# Substitutions in a minibinder for a bacteriocin immunity protein

The target is a bacteriocin immunity protein from Lactococcus.

Target sequence: MKKQNQKQFETELLEKINYLLSIDITPKESDALLLAKKQLETSTYLPRVISDLKMTLTPLAIKQTLTKEVSDFYRFINKSNSGNKNLGGGLISSWGPMF

Starting binder sequence: SDEMRAEIFRVIIRDANEDNRDFFQRLLIMIRKVISEEGIRLSERTLRLVARAYEKLKTPDNAYLDRTYHRFMHDARNQ

Here is the predicted structure of the unmutated complex.
């Protein structure tokens, strides 16, 4: 995915999130996805959205308590190097405070 | 499974640079709490990946990362 296709990635991300919110998932998963949905809908800096998702979902992955479909989504966001790196490198700084 | 746990740290090693250092530190703090509270034992394979990530991200003057890492490894090995 090229950097100029960020809106396409954000649309795909939002579609996946909406699907996950429509199925039976845990409250912690739902809370994380609802936050990400609001962030995307209010044009939050995409690397911040990804970072927040990872920080919430990673503990659940360690505990092996991710719902199957959320686990697949988690793998998707981890594999999306082109999404992260194609955002002009700003994602790296978003793993800490964004200033 | 251990595969997903190892993959988390493989991603950190893949993307390791000085900007990822804060994320790695925050992750270690969070995971240390989770493994202690849940009684989770991380595999030696996963712990070696944590060590590799630390070696890529450490700097001579970052005592906070050093303390965080060594506390994590101590707690993880004493599960």

All structures and effects on binding described here are computed, and none has been measured.

## 1. R14Q

In the binder's first helix, Arg14 hydrogen-bonds to target Asn81 and the backbone of target Asn78. What does R14Q do?

The modelled interaction stays about as strong, and the starting design remains the baseline. Gln14 hydrogen-bonds to target Ser82, which may compensate for the arginine's bonds. Elsewhere, binder Val34 gains target Ile62, while binder Met4 and Ile8 lose target Ala61 and Thr58, respectively.

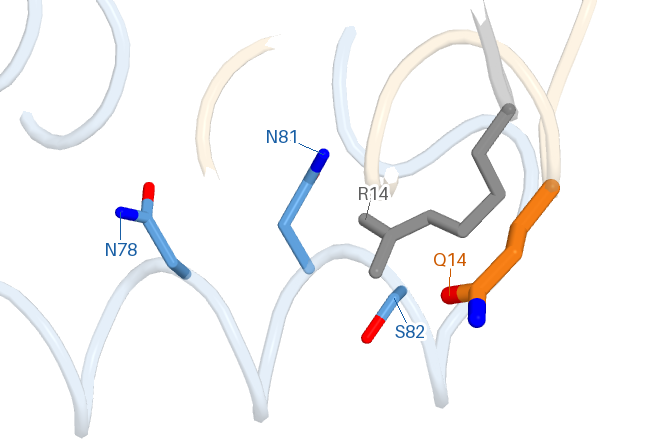
R14Q near target Asn78, Asn81 and Ser82, with the old side chain gray, the new one orange and the target's residues blue. These views use one predicted model apiece and draw its polar contacts as dashes; the text follows the consensus of the predictions, so the two can differ.

## 2. D2M/I8T

Binder Asp2 only grazes target Gln64, whereas Ile8, in the first helix, rests against target Thr58, Ile62 and Tyr74. How does D2M/I8T fare?

The modelled interface deteriorates sharply, and the variant cannot be placed reliably on the target. A smaller, polar threonine probably suits this largely nonpolar patch poorly, but its effect cannot be separated from that of D2M.

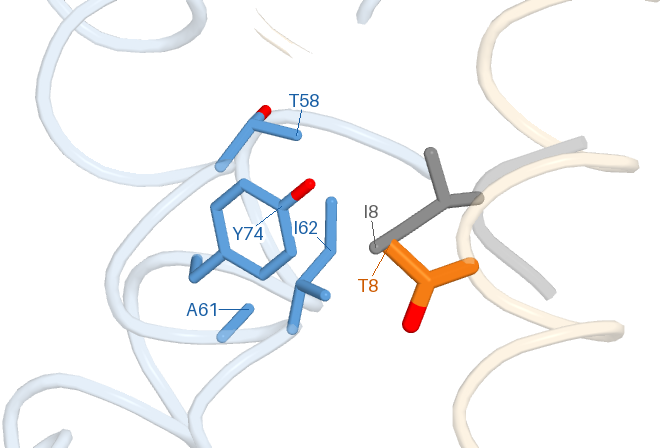
I8T with target Thr58, Ala61, Ile62 and Tyr74.

## 3. D2K

D2K reverses the charge of binder Asp2, the loop residue that brushes target Gln64. What follows?

The modelled interaction gets weaker. Lys2 finds no lasting partner, the binder shifts, and its Arg14 loses the hydrogen bond to the backbone of target Asn78. Aspartate often stabilizes the start of a helix, so the cost may arise within the binder.

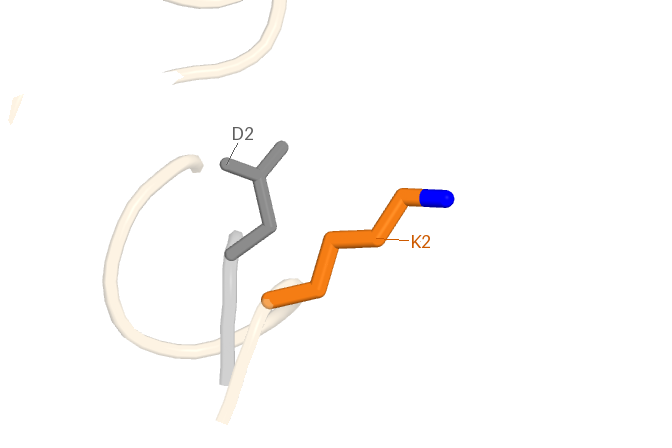
D2K, with no target residue close enough to be drawn.

## 4. N17F

Asn17 lies in the loop between the binder's first two helices and has no steady contact with the target. What happens with the aromatic substitution N17F?

The modelled interface deteriorates greatly, leaving no dependable binding pose to inspect. Asparagine tolerates backbone conformations that most residues disfavor, and phenylalanine may upset the shape of the loop.

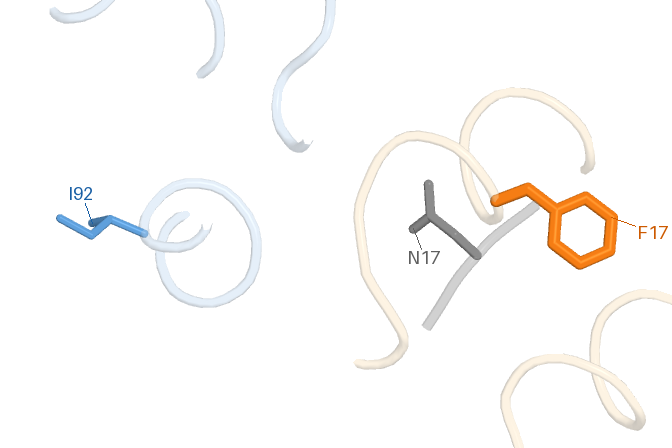
N17F with target Ile92.

## 5. I29V

Binder Ile29, in the second helix, makes no regular contact with the target. What comes of trimming it by one carbon with I29V?

The modelled interaction gets stronger, and this variant becomes the baseline. Val29 has no steady partner on the target either, so contacts do not explain the gain. A subtle change in how the binder's helices fit together is possible.

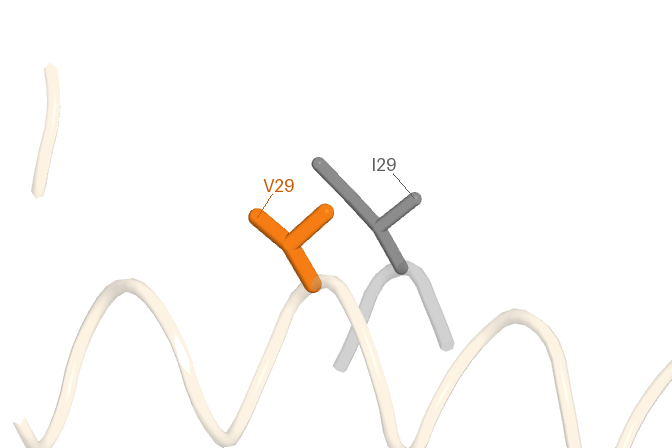
I29V, with no target residue near enough to show.

## 6. V11I

Val11, in the binder's first helix, leans against target Asn78. How does the design respond to the extra carbon of V11I?

The result is a much weaker modelled interaction. Ile11 still meets Asn78, but the binder moves: its Arg26 settles against target Met55 and its Ile40 leaves target Ile62. There may be too little room for the larger side chain in the original pose.

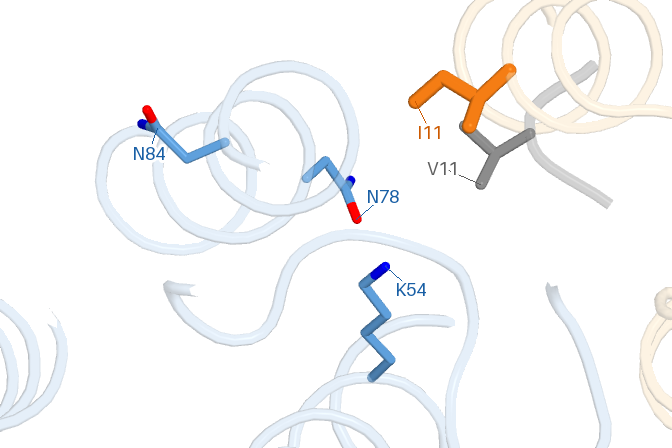
V11I with target Lys54, Asn78 and Asn84.

## 7. N17L

In the current baseline, binder Asn17 just reaches target Lys85. What does N17L do in this loop?

The modelled interface deteriorates severely. Leu17 holds no steady contact, and the pose changes. Binder Met4 loses target Tyr74 and Arg75, and binder Arg5 loses target Gln64, although new contacts include a salt bridge from binder Asp15 to target Lys54. Since phenylalanine also fares poorly here, the loop may depend on asparagine's polarity or backbone preferences.

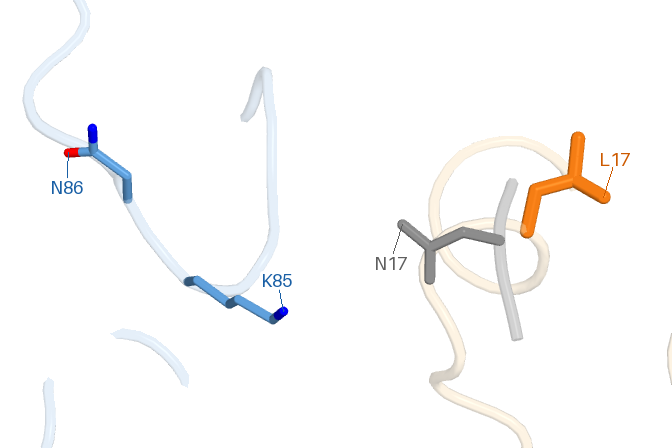
N17L with target Lys85 and Asn86.

## 8. L27A/M30L

On the binder's second helix, Leu27 contacts target Thr58, and Met30 lies across target Met55, Thr58 and Pro59. What is the effect of L27A/M30L?

The modelled interaction gets far weaker. Ala27 only skims Met55, while Leu30 keeps Met55 and Pro59, so neither covers Thr58. Lost nonpolar packing is a likely cause, despite added contacts from binder Ile8 and Arg26, but neither substitution can be blamed alone.

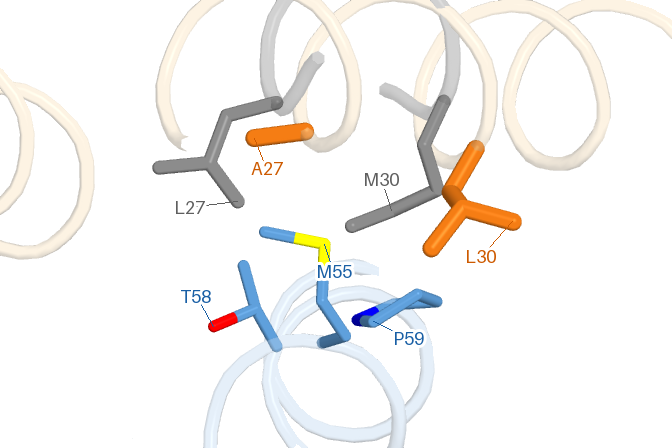
L27A/M30L with target Met55, Thr58 and Pro59.

## 9. I35N

Binder Ile35, further along the second helix, lightly touches target Ile62. What happens when I35N makes this position polar?

A large deterioration of the modelled interface follows. Asn35 still grazes Ile62, but the binder repositions, and its Arg5, Ile8 and Ile40 lose target Gln64, Ile62 and Lys63, respectively. New contacts from binder Asp15 and Arg26 do not compensate. Ile35 may support the hydrophobic cluster around target Ile62 more than its slight contact suggests.

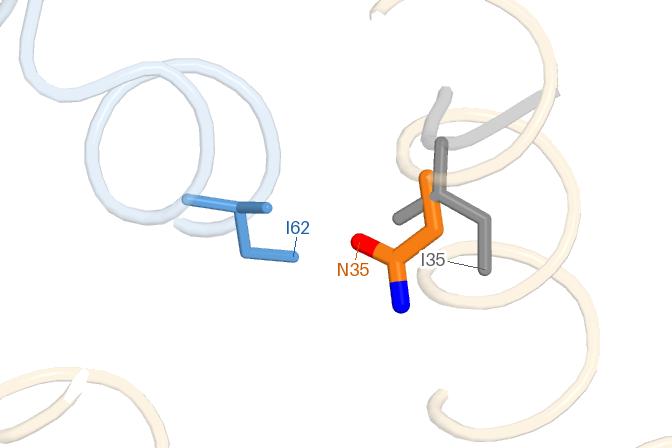
I35N with target Ile62.

## 10. L42P

Leu42 sits in the loop after the binder's second helix, without a steady target contact. How does L42P turn out?

The modelled interface deteriorates badly, and no reliable pose emerges. Proline restricts the backbone and removes both an amide hydrogen and leucine's reach, so it may disturb the binder's own fold.

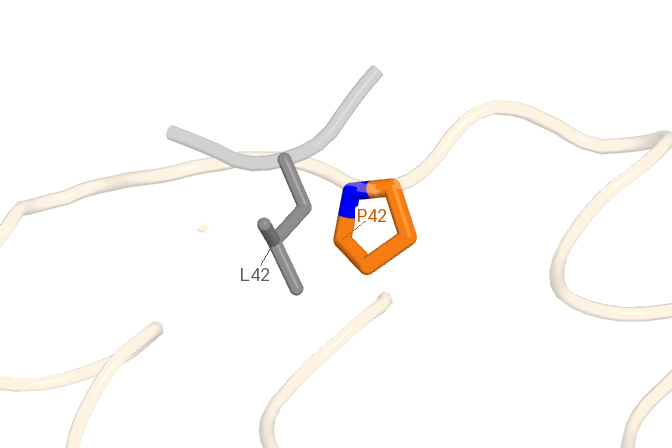
L42P, with no target residue within drawing distance.

## 11. I8V

I8V shortens binder Ile8, which nestles against target Thr58, Ile62 and Tyr74. What does removing one carbon do here?

The modelled interaction is essentially unchanged, and the baseline stays as it is. Val8 keeps the same partners, although binder Met30 loses target Thr58. Valine is nonpolar and branches at the beta carbon, as isoleucine does, which probably preserves the fit.

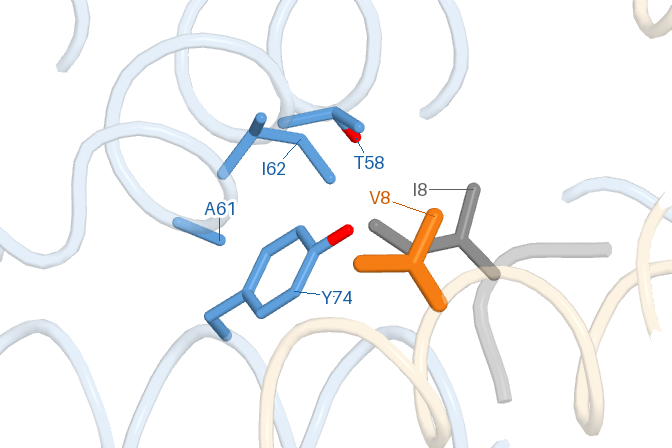
I8V with target Thr58, Ala61, Ile62 and Tyr74.

## 12. I8L

I8L keeps the size of binder Ile8 but moves its branch point outward. How does that shape fare against target Thr58, Ile62 and Tyr74?

The modelled interaction becomes much weaker. The pose shifts, and Leu8 makes only glancing contact with target Thr58, Tyr74 and Asn78. Together with the tolerated valine, this suggests that the site prefers a nonpolar side chain branched close to the backbone. Threonine has that branching but is polar, and appears only in a double substitution.

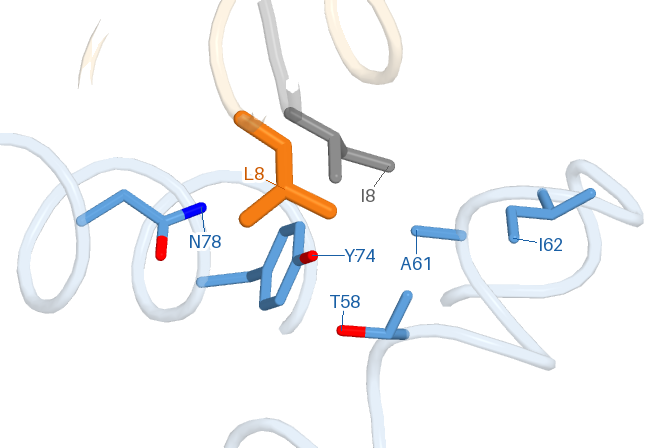
I8L with target Thr58, Ala61, Ile62, Tyr74 and Asn78.

## 13. R26Y

In the baseline, Arg26 of the binder's second helix brushes target Ser51 and Met55. What does R26Y bring?

The modelled interface deteriorates. Tyr26 lies against Met55, but the binder shifts, and its Phe23, Met30 and Val34 lose target Lys54, Met55 and Pro59, respectively. The rigid ring may make its own contact at the expense of others along the helix.

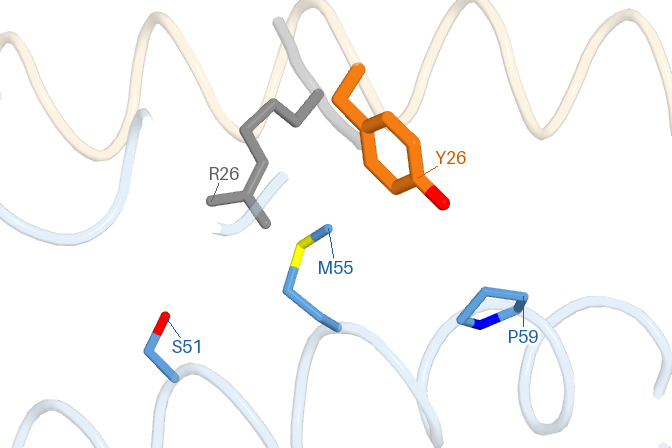
R26Y with target Ser51, Met55 and Pro59.

## 14. D19E

Binder Asp19, a loop residue, has a marginal contact with target Leu87. What happens when D19E lengthens it?

The modelled interface is about as good as before, so the substitution is not carried forward. Glu19 has no persistent target contact. Keeping the charge at a peripheral position plausibly leaves little to change.

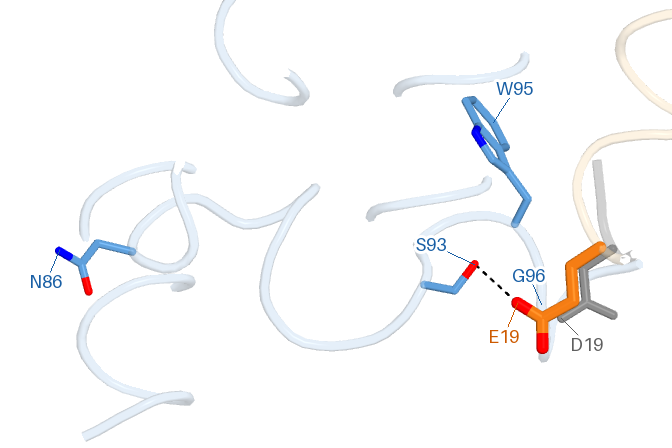
D19E with target Asn86, Ser93, Trp95 and Gly96.

## 15. M4R/I40F

Met4, in the binder's first helix, contacts target Ala61, Tyr74 and Arg75, while binder loop residue Ile40 meets target Ile62 and Lys63. What does M4R/I40F do?

The modelled interface deteriorates steeply, with no trustworthy placement of the binder. Arg4 could be repelled by target Arg75, and Phe40 could be too bulky for its site. Either or both may be responsible.

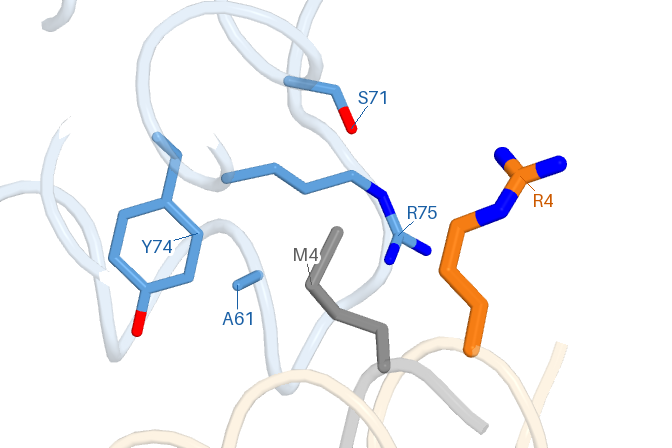
M4R, with the variant laid onto the earlier design's pose, beside target Ala61, Ser71, Tyr74 and Arg75.

## 16. F24Y

Phe24, in the binder's second helix, has no steady partner on the target. What comes of adding a hydroxyl group with F24Y?

The modelled interaction gets much stronger, and F24Y joins I29V in the baseline. Tyr24 just reaches target Lys54, which also gains a salt bridge to binder Asp15. Binder Ile8 picks up target Ala61, while binder Met30 and Ile40 lose target Thr58 and Lys63, respectively.

The hydroxyl may offer Lys54 a polar neighbor while the ring keeps its place in the binder. The salt bridge alone is an unlikely explanation, since it also appears with N17L.

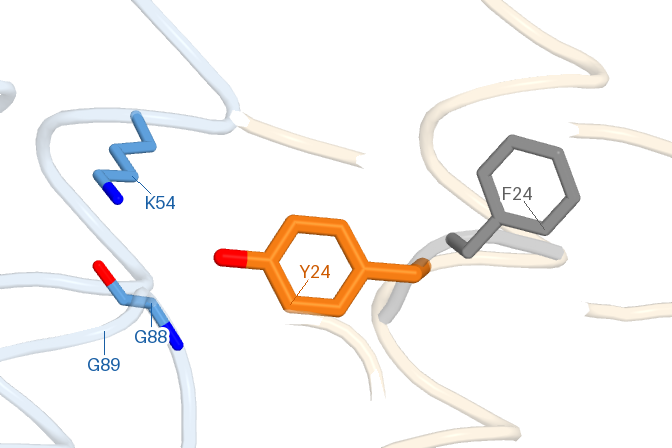
F24Y with target Lys54, Gly88 and Gly89.

## 17. R14Q

Binder Arg14 now hydrogen-bonds to the backbone of target Asn78 and rests against target Ser82. What does R14Q do in a baseline carrying F24Y/I29V?

This time the modelled interaction gets far weaker. Gln14 finds no steady partner and the pose shifts. Binder Ile8 loses target Thr58 and Ala61, and the salt bridge from binder Asp15 breaks. New contacts, including a salt bridge from binder Glu7 to target Arg75, do not make up the difference.

The glutamine's hydrogen bond to target Ser82, seen in the first variant, is absent here. That may explain why the same substitution is tolerated in one background and costly in another.

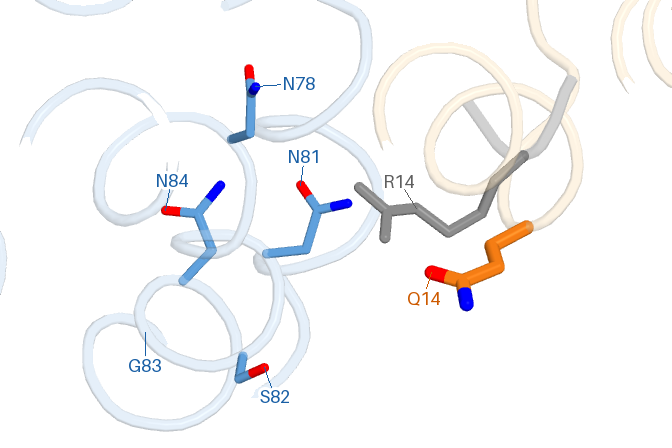
R14Q with target Asn78, Asn81, Ser82, Gly83 and Asn84.

## 18. F9L/R32M

Neither Phe9 in the binder's first helix nor Arg32 in its second holds a steady target contact. How does F9L/R32M fare?

The modelled interface improves, and both substitutions enter the baseline. Neither new residue engages the target, but the pose adjusts: binder Met30 regains target Thr58, and binder Asp15 gives up its salt bridge to target Lys54. Repacking within the binder may be the cause, though the share of each substitution is unknown.

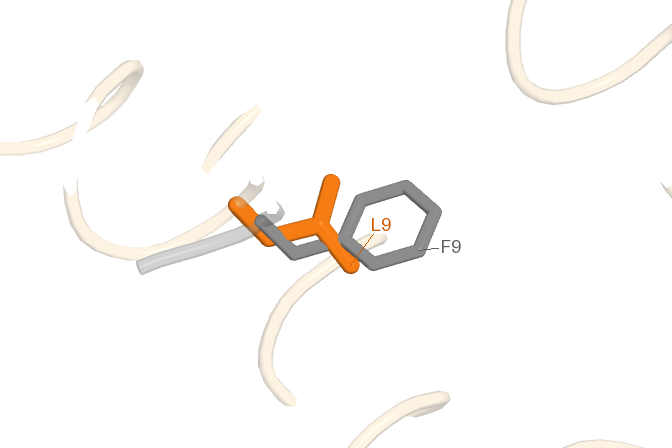
F9L, with no target residue close enough to appear.

## The final design and what the target favors

The best design carries F9L/F24Y/I29V/R32M. Its modelled interaction is much stronger than that of the starting design, and its interface is predicted with confidence.

Final binder sequence: SDEMRAEILRVIIRDANEDNRDFYQRLLVMIMKVISEEGIRLSERTLRLVARAYEKLKTPDNAYLDRTYHRFMHDARNQ

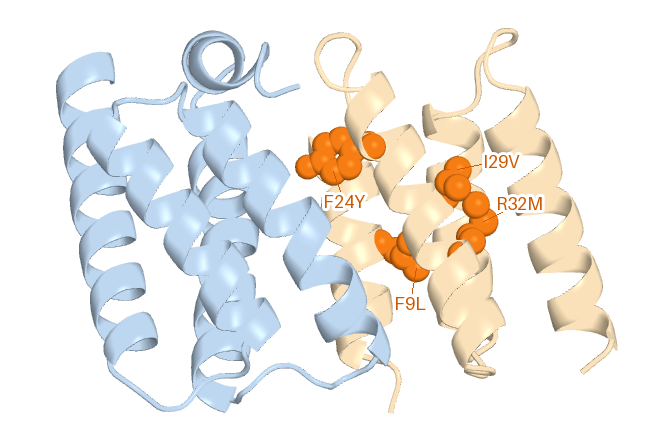
The whole final complex, with the target pale blue, the binder pale orange and the side chains that differ from the start as orange spheres.

The predictions favor a binder that lays two helices over target Met55, Thr58, Pro59, Ile62 and Tyr74. On the first helix, binder Met4, Ile8 and Val11 supply the nonpolar contacts. Shape appears to matter closely: position 8 accepts isoleucine or valine but not leucine, and position 11 prefers valine to isoleucine. Binder Phe23, Leu27, Met30, Ile31, Val34 and Ile35 on the second helix, with Ile40 just beyond, complete the hydrophobic face, although most are not tested individually.

Around that face, the predictions favor polar partners. In the final model, binder Tyr24 hydrogen-bonds to target Lys54, and binder Arg5 and Arg14 bond to the backbones of target Ile62 and Asn78, respectively. The backbone of binder Ser1 bonds to target Gln64, and binder Glu38 lies against target Lys63. Away from the interface, the models prefer binder Val29 and the pair Leu9 and Met32.

The changes to avoid in the binder, by these predictions, are lysine at position 2, large hydrophobic residues at 17, tyrosine at 26, asparagine at 35, proline at 42 and, once Tyr24 is present, glutamine at 14. Overall, they favor a closely fitted nonpolar center, hydrogen bonds at its rim and little disturbance to the loops.